# Mutating a minibinder against UPF0178 protein EDD60_10642

The target was UPF0178 protein EDD60_10642 from Longibaculum muris.

Target sequence: MRILVDGDACPNKTEIAALAKKYHIPMLVYIDYAHELVNDYYEVIQCAIGHDSVDLVMIKDVQVGDIAITQDYGLASLLLAKGATVIHPKGMIIDEHNIDSFLMSRFIAAKQRKARQRLKGPSARTKEDCDRFLDVLEKTVIKTSDF

Starting binder: MSRRSRSRRERRRELLRQLEEAYELLPELEEDLEKLLKRIRRRYEKDGRGISPEEFEEFIEWLKEDYGEHFESMKESVERSVERELRRL

Predicted structure:
Amino acid sequence: MRILVDGDACPNKTEIAALAKKYHIPMLVYIDYAHELVNDYYEVIQCAIGHDSVDLVMIKDVQVGDIAITQDYGLASLLLAKGATVIHPKGMIIDEHNIDSFLMSRFIAAKQRKARQRLKGPSARTKEDCDRFLDVLEKTVIKTSDF
Amino acid sequence: MSRRSRSRRERRRELLRQLEEAYELLPELEEDLEKLLKRIRRRYEKDGRGISPEEFEEFIEWLKEDYGEHFESMKESVERSVERELRRL
């Protein structure tokens, strides 16, 4: 089991890393080539510069039982199909039962905005969202681990 | 017996392997999409409250197009990256 982070999706990588270190879980952060991150725990996977290169590399690397963190519901659905558990940065577990409503929301937004297809959440994360996310992540790590 | 020629040949082989891996992955993603669409349709047939059959079919067709564009974009991204690196050899 590993924690895979869509580097564009989550600003609190330090807190995720602290949690991953606590449970001795590998953590991988996928970024495009234009970014430089410095950390002493997680591994940075630099992807080719270009749209969707992070998505392709994450999907190729993911293994059954991995925990993936992304706010992109298109990517989330593909990672679910590969056997990952997917957690939204606002603290929602994305699963086969709720992905339909997220995809429907993306469809409605696309009809309203024809020119732009940005699928970041409509509002910034609050402190309460961050706390909920870390709690959900920790519970997921405990639940996915053998004992 | 050139070290440069051997190194260039090894890089060419690795680049072509990356392309092959992408081409192998994309059909798998298409299958995953079909499974996803089948599950969504099953759930709609059980409880499609508030969504007309016409709007539902529009949603399904949009998903096929949106994911299809995404898969093509992934493929093109790898192809451009590999082509660029091959020109540098």

All structures and binding outcomes here were predicted by computation, and none was measured.

## Round 1: I40L and Y67F

Relative to the starting design, the first baseline, I40L with Y67F was predicted to disfavor complex formation. In the binder's first helix, Leu40 lay against target Asp100 as isoleucine had. In its second helix, Phe67 still packed against target Gly74 and Leu78 but lacked the hydroxyl that had hydrogen-bonded to Ser77. That lost bond was a plausible cause, though the mutations were not tested separately.

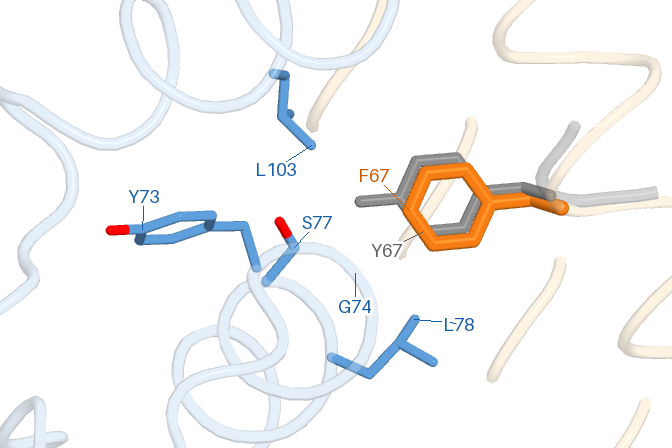
Y67F near target Gly74, Ser77 and Leu78, with the old side chain in gray, the new one in orange and target residues in blue. The close-ups each come from a single predicted structure, whose polar contacts are dashed; some don't hold up in repeat predictions, and the text doesn't count them.

## Round 2: R39Y and I40Y

The R39Y and I40Y variant engaged the target far less strongly than the baseline in the prediction. Binder Arg39 and Ile40 had rested against target Glu96 and Asp100, but the variant could not be placed reliably, so its contacts were unknown. Neighboring aromatic rings may have been too bulky for this acidic patch.

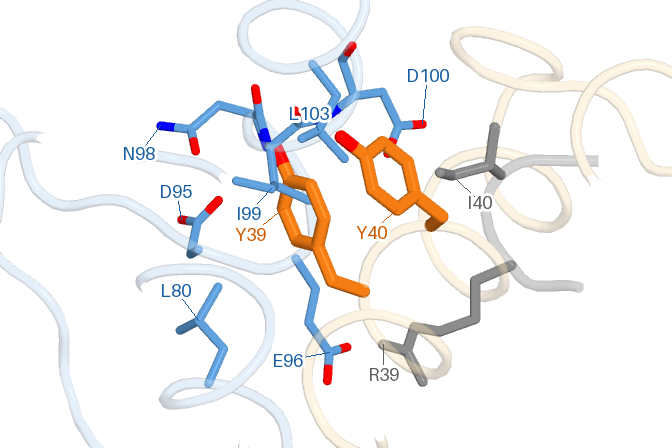
R39Y and I40Y laid onto the earlier design's pose, near target Glu96, Asp100 and Leu103.

## Round 3: D32I and H70R

With D32I and H70R, predicted affinity increased. In the first helix, binder Asp32 had touched target Ala81 and formed a salt bridge with Lys82. Ile32 gave up the charge and packed against both, as well as Leu78, a sensible match for a largely nonpolar surface.

In the second helix, binder His70 had hydrogen-bonded to target Asp52 and Asp55. The longer, positively charged Arg70 formed salt bridges with Asp55 and Asp72 and lay against Gly74, although it also approached the like charge of target Arg106. Either mutation could have driven the gain, and both entered the baseline.

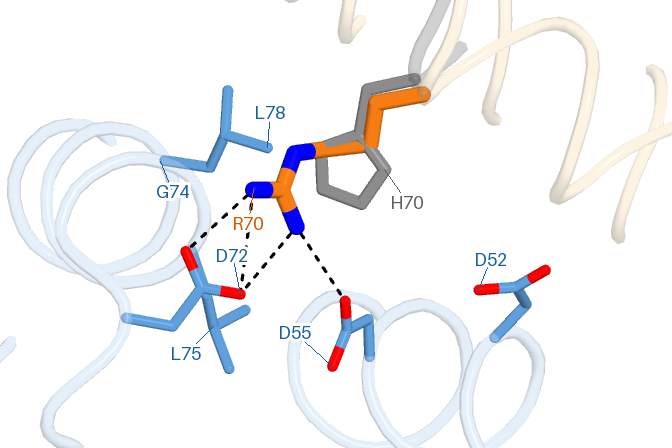
H70R among target Asp52, Asp55, Asp72 and Gly74.

## Round 4: I40Y and E58I

Together, I40Y and E58I sharply decreased the binder's modelled affinity. Binder Tyr40 still met target Asp100. In the second helix, Ile58 kept glutamate's contact with target Phe107 but could not replace its salt bridge to Lys111. The whole pose shifted, and the bridge from binder Asp66 to target Arg106 was among the other losses. Tyrosine at 40 had now appeared in two large setbacks, making it suspect, though it was never tried alone.

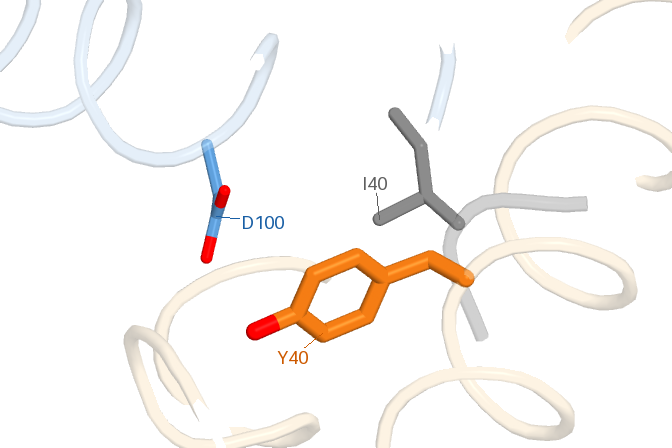
I40Y beside target Asp100, with the old binder laid onto the new pose.

## Round 5: I32M and W62L

The computation for I32M with W62L suggested much poorer binding. Binder Met32 touched the same target residues as isoleucine. The larger change was in the second helix, where Trp62 had spread across target Arg106, Phe107 and Ala110, while Leu62 reached only Phe107. Binder Asp66 also lost its bridge to Arg106. Removing the broad ring seemed the likelier cause.

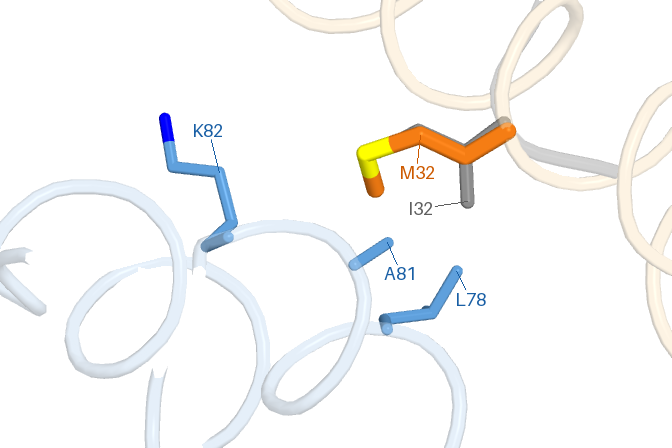
I32M against target Leu78, Ala81 and Lys82.

## Round 6: E28D and I40T

For the E28D and I40T variant, predicted binding stayed about the same, and the baseline was kept. Shortening binder Glu28 in the first helix broke its salt bridge with target Lys82, and Thr40 only grazed Asp100. Either these contacts mattered little, or new ones, such as binder Leu36 against target Leu103, made up for them.

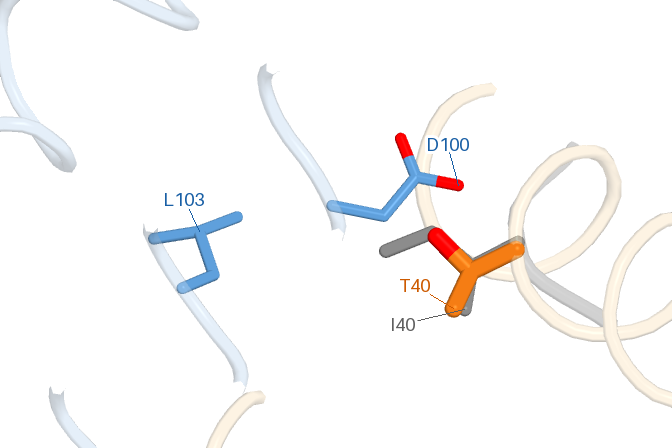
I40T near target Asp100 and Leu103.

## Round 7: F59L and F71I

Relative to the baseline, F59L with F71I seemed to strongly disfavor the modelled complex. Both mutations removed rings from the second helix. Binder Phe59 had covered target Leu103, Met104 and Phe107, but leucine fell short of Leu103. Binder Phe71 had packed against target Leu78, whereas Ile71 made no lasting contact. The smaller side chains probably left hydrophobic surface poorly covered.

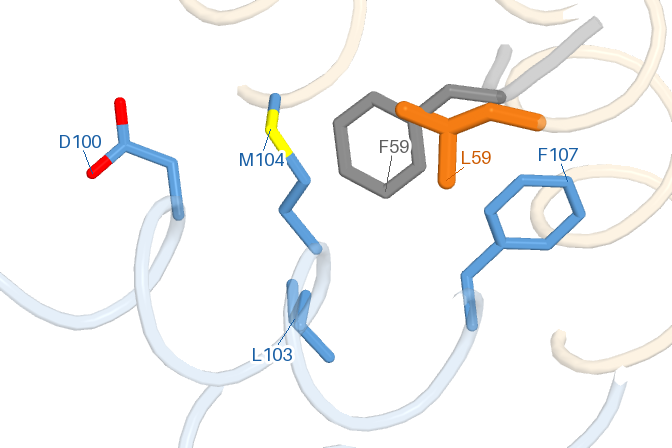
F59L facing target Leu103, Met104 and Phe107.

## Round 8: R43K

The R43K variant was computed to engage the target more strongly than the baseline did. Late in the first helix, binder Arg43 had formed a salt bridge with target Asp100 and a hydrogen bond to the backbone of Glu96. Lys43 kept the bridge, packed against Asp100 and bonded to the backbone of His97 instead. Binder Arg39 lost its own bridge to Asp100, so the gain may have come from the slimmer lysine fitting this spot better. R43K joined the baseline.

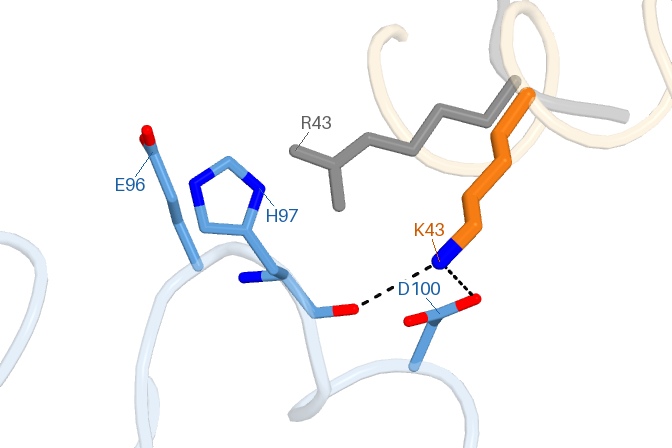
R43K near target Glu96, His97 and Asp100.

## Round 9: L26I

With L26I, expected affinity stayed put. Neither side chain at this first-helix position made steady contact with the target. Elsewhere, binder Ile32 picked up target Leu78 and binder Met74 let go of Leu56, with no evident net effect. Leucine was retained.

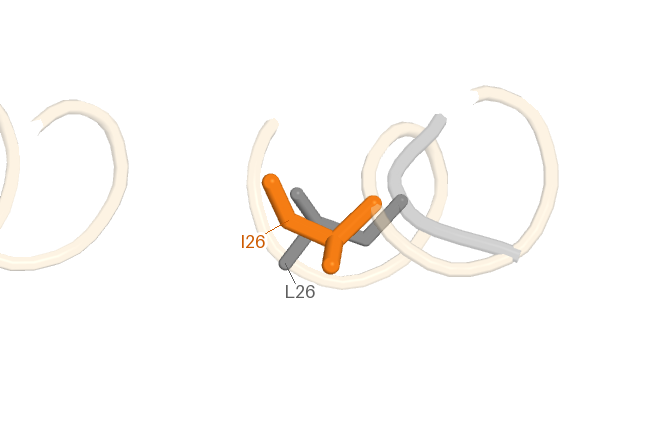
L26I, with no target residue close enough to draw.

## Round 10: D47E

The D47E mutation did not appreciably alter the binder's predicted affinity. This residue sat in the loop between the helices, and neither aspartate nor the longer glutamate held on to the target. The baseline stood.

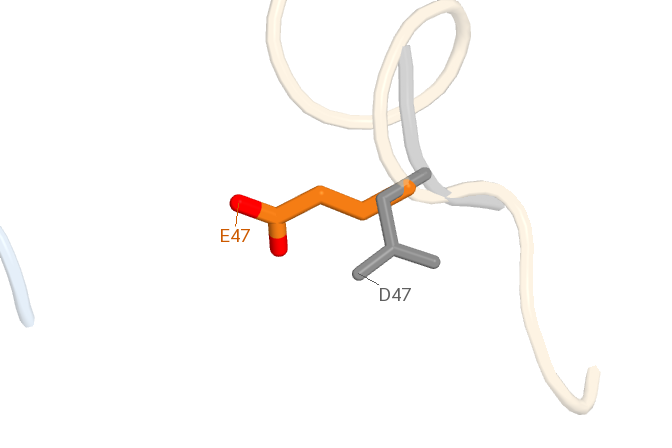
D47E, with no target residue near enough to show.

## Round 11: F59M and Y67H

Modelling F59M with Y67H suggested far poorer binding. Like leucine before it, binder Met59 touched target Met104 and Phe107 but missed Leu103. Binder His67 kept the hydrogen bond to target Ser77 and the contact with Leu78, yet lost Gly74. Keeping that bond was not enough to preserve this variant's predicted binding, perhaps because both positions needed large rings.

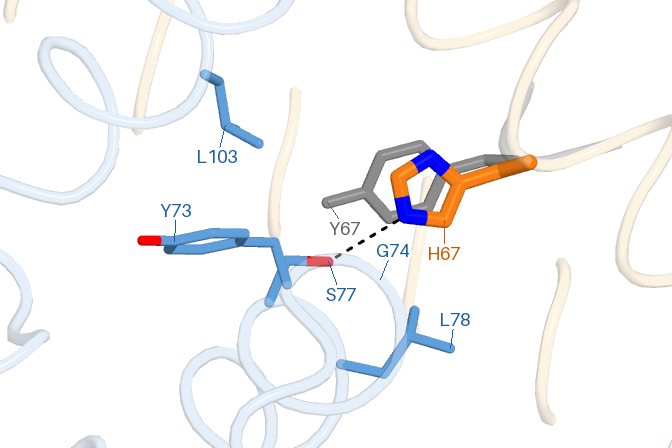
Y67H near target Gly74, Ser77 and Leu78.

## Round 12: D47E and S52G

For D47E with S52G, computed binding persisted essentially unchanged. Neither loop position had a stable target contact before or after. Nearby, binder Arg49 gained a salt bridge to target Asp100 and a hydrogen bond to Ser101, but these brought no clear benefit, and neither mutation was kept.

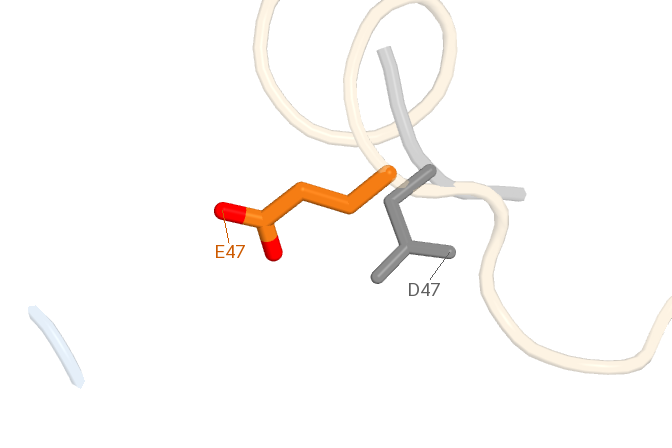
D47E, with no target residue within drawing range.

## Round 13: S81D

Relative to the baseline, S81D appeared to leave predicted complex formation unaffected. Late in the second helix, binder Ser81 had only brushed target Ala48, and Asp81 packed against it. Alanine's side chain offered the new charge no partner, which may explain the lack of gain. Serine stayed.

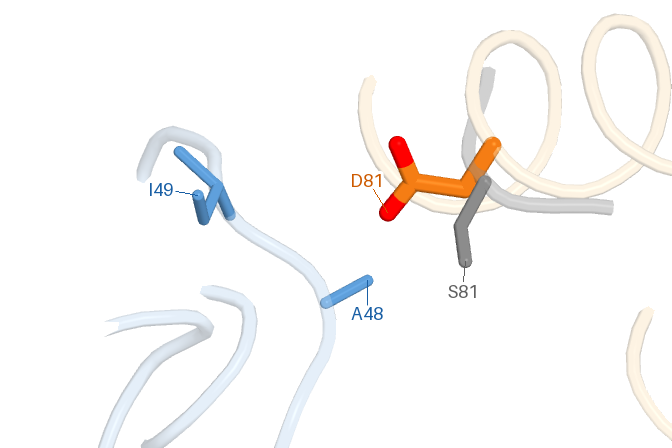
S81D beside target Ala48 and Ile49.

## Round 14: E45Y

The E45Y variant engaged the target about as strongly as the baseline in the model. At this position near the end of the first helix, neither glutamate nor tyrosine made a persistent target contact. The ring apparently had nothing to cover and was not carried forward.

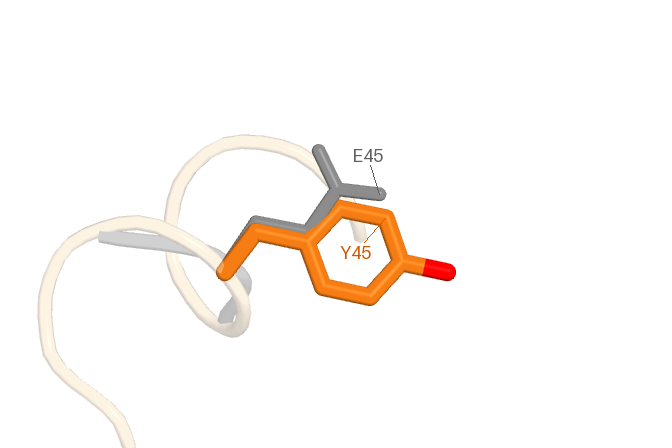
E45Y, with no target residue close enough to appear.

## Round 15: F59L

With F59L alone, predicted affinity decreased. Binder Leu59 again lost target Leu103. Binder Leu36 picked up that contact, but the salt bridge from binder Glu21 to target Lys60 and the hydrogen bond from binder Ser73 to target Asp52 disappeared. This isolated the value of Phe59. The drop was milder than in round 7, hinting that F71I had added to that loss, although the baselines differed.

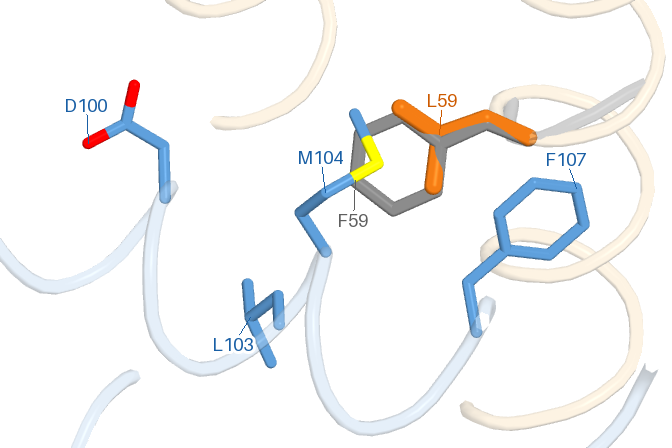
F59L near target Leu103, Met104 and Phe107.

## Round 16: W62Y

Within the binder, W62Y left expected affinity largely unaltered. Tyr62 still packed against target Phe107 and Ala110, and it hydrogen-bonded to Arg106 where tryptophan had packed against it. Set beside the leucine variant in round 5, this suggested that the site favored an aromatic ring without requiring tryptophan. Trp62 remained in the baseline.

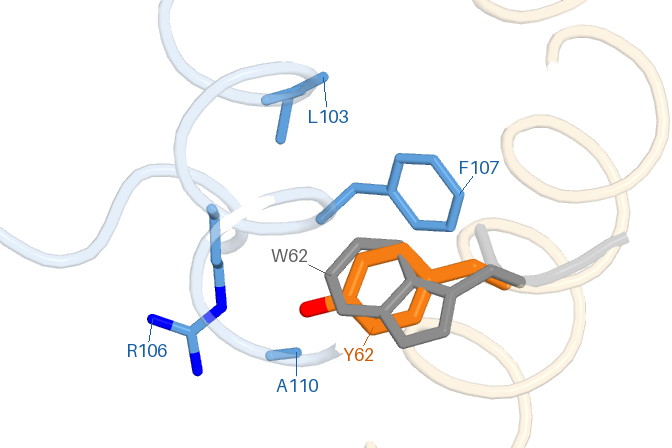
W62Y against target Arg106, Phe107 and Ala110.

## The resulting design

The best design came from round 8 and carried D32I, R43K and H70R. It was predicted to bind better than the start, with a confidently modelled interface.

Final binder: MSRRSRSRRERRRELLRQLEEAYELLPELEEILEKLLKRIRRKYEKDGRGISPEEFEEFIEWLKEDYGERFESMKESVERSVERELRRL

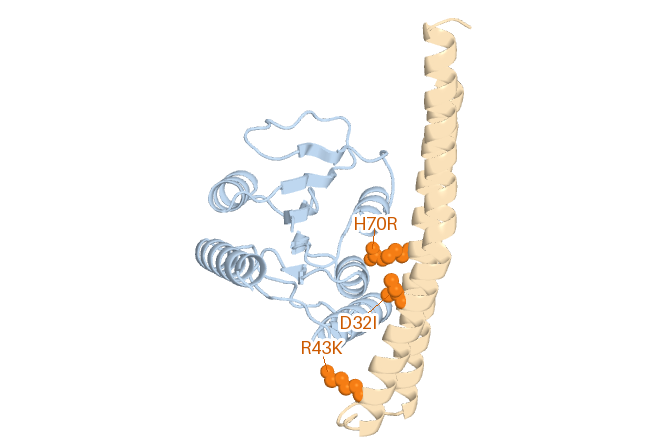
The whole final complex, with the target in pale blue, the binder in pale orange and side chains that differ from the start as orange spheres.

## What this target wants from a binder

The predictions favored aromatic side chains on the binder's second helix. The clearest case was Phe59, over target Leu103, Met104 and Phe107, with tryptophan or tyrosine beside it at 62. Paired mutations also supported Tyr67, against target Gly74, Ser77 and Leu78, and Phe71, against Leu78.

Around that core, the models preferred lysine to arginine at binder position 43, facing target Asp100. They also favored the combination of Arg70, reaching target Asp55 and Asp72, with Ile32, against Ala81 and Lys82. Binder Glu58 and Asp66 supplied negative partners for target Lys111 and Arg106 and looked worth keeping, though neither was tested alone.

The predictions argued against replacing Phe59 with leucine and, less directly, against shrinking the other rings or placing tyrosine at 40. The mutations tried at binder positions 26, 45, 47, 52 and 81, away from the interface or at its edge, made little predicted difference.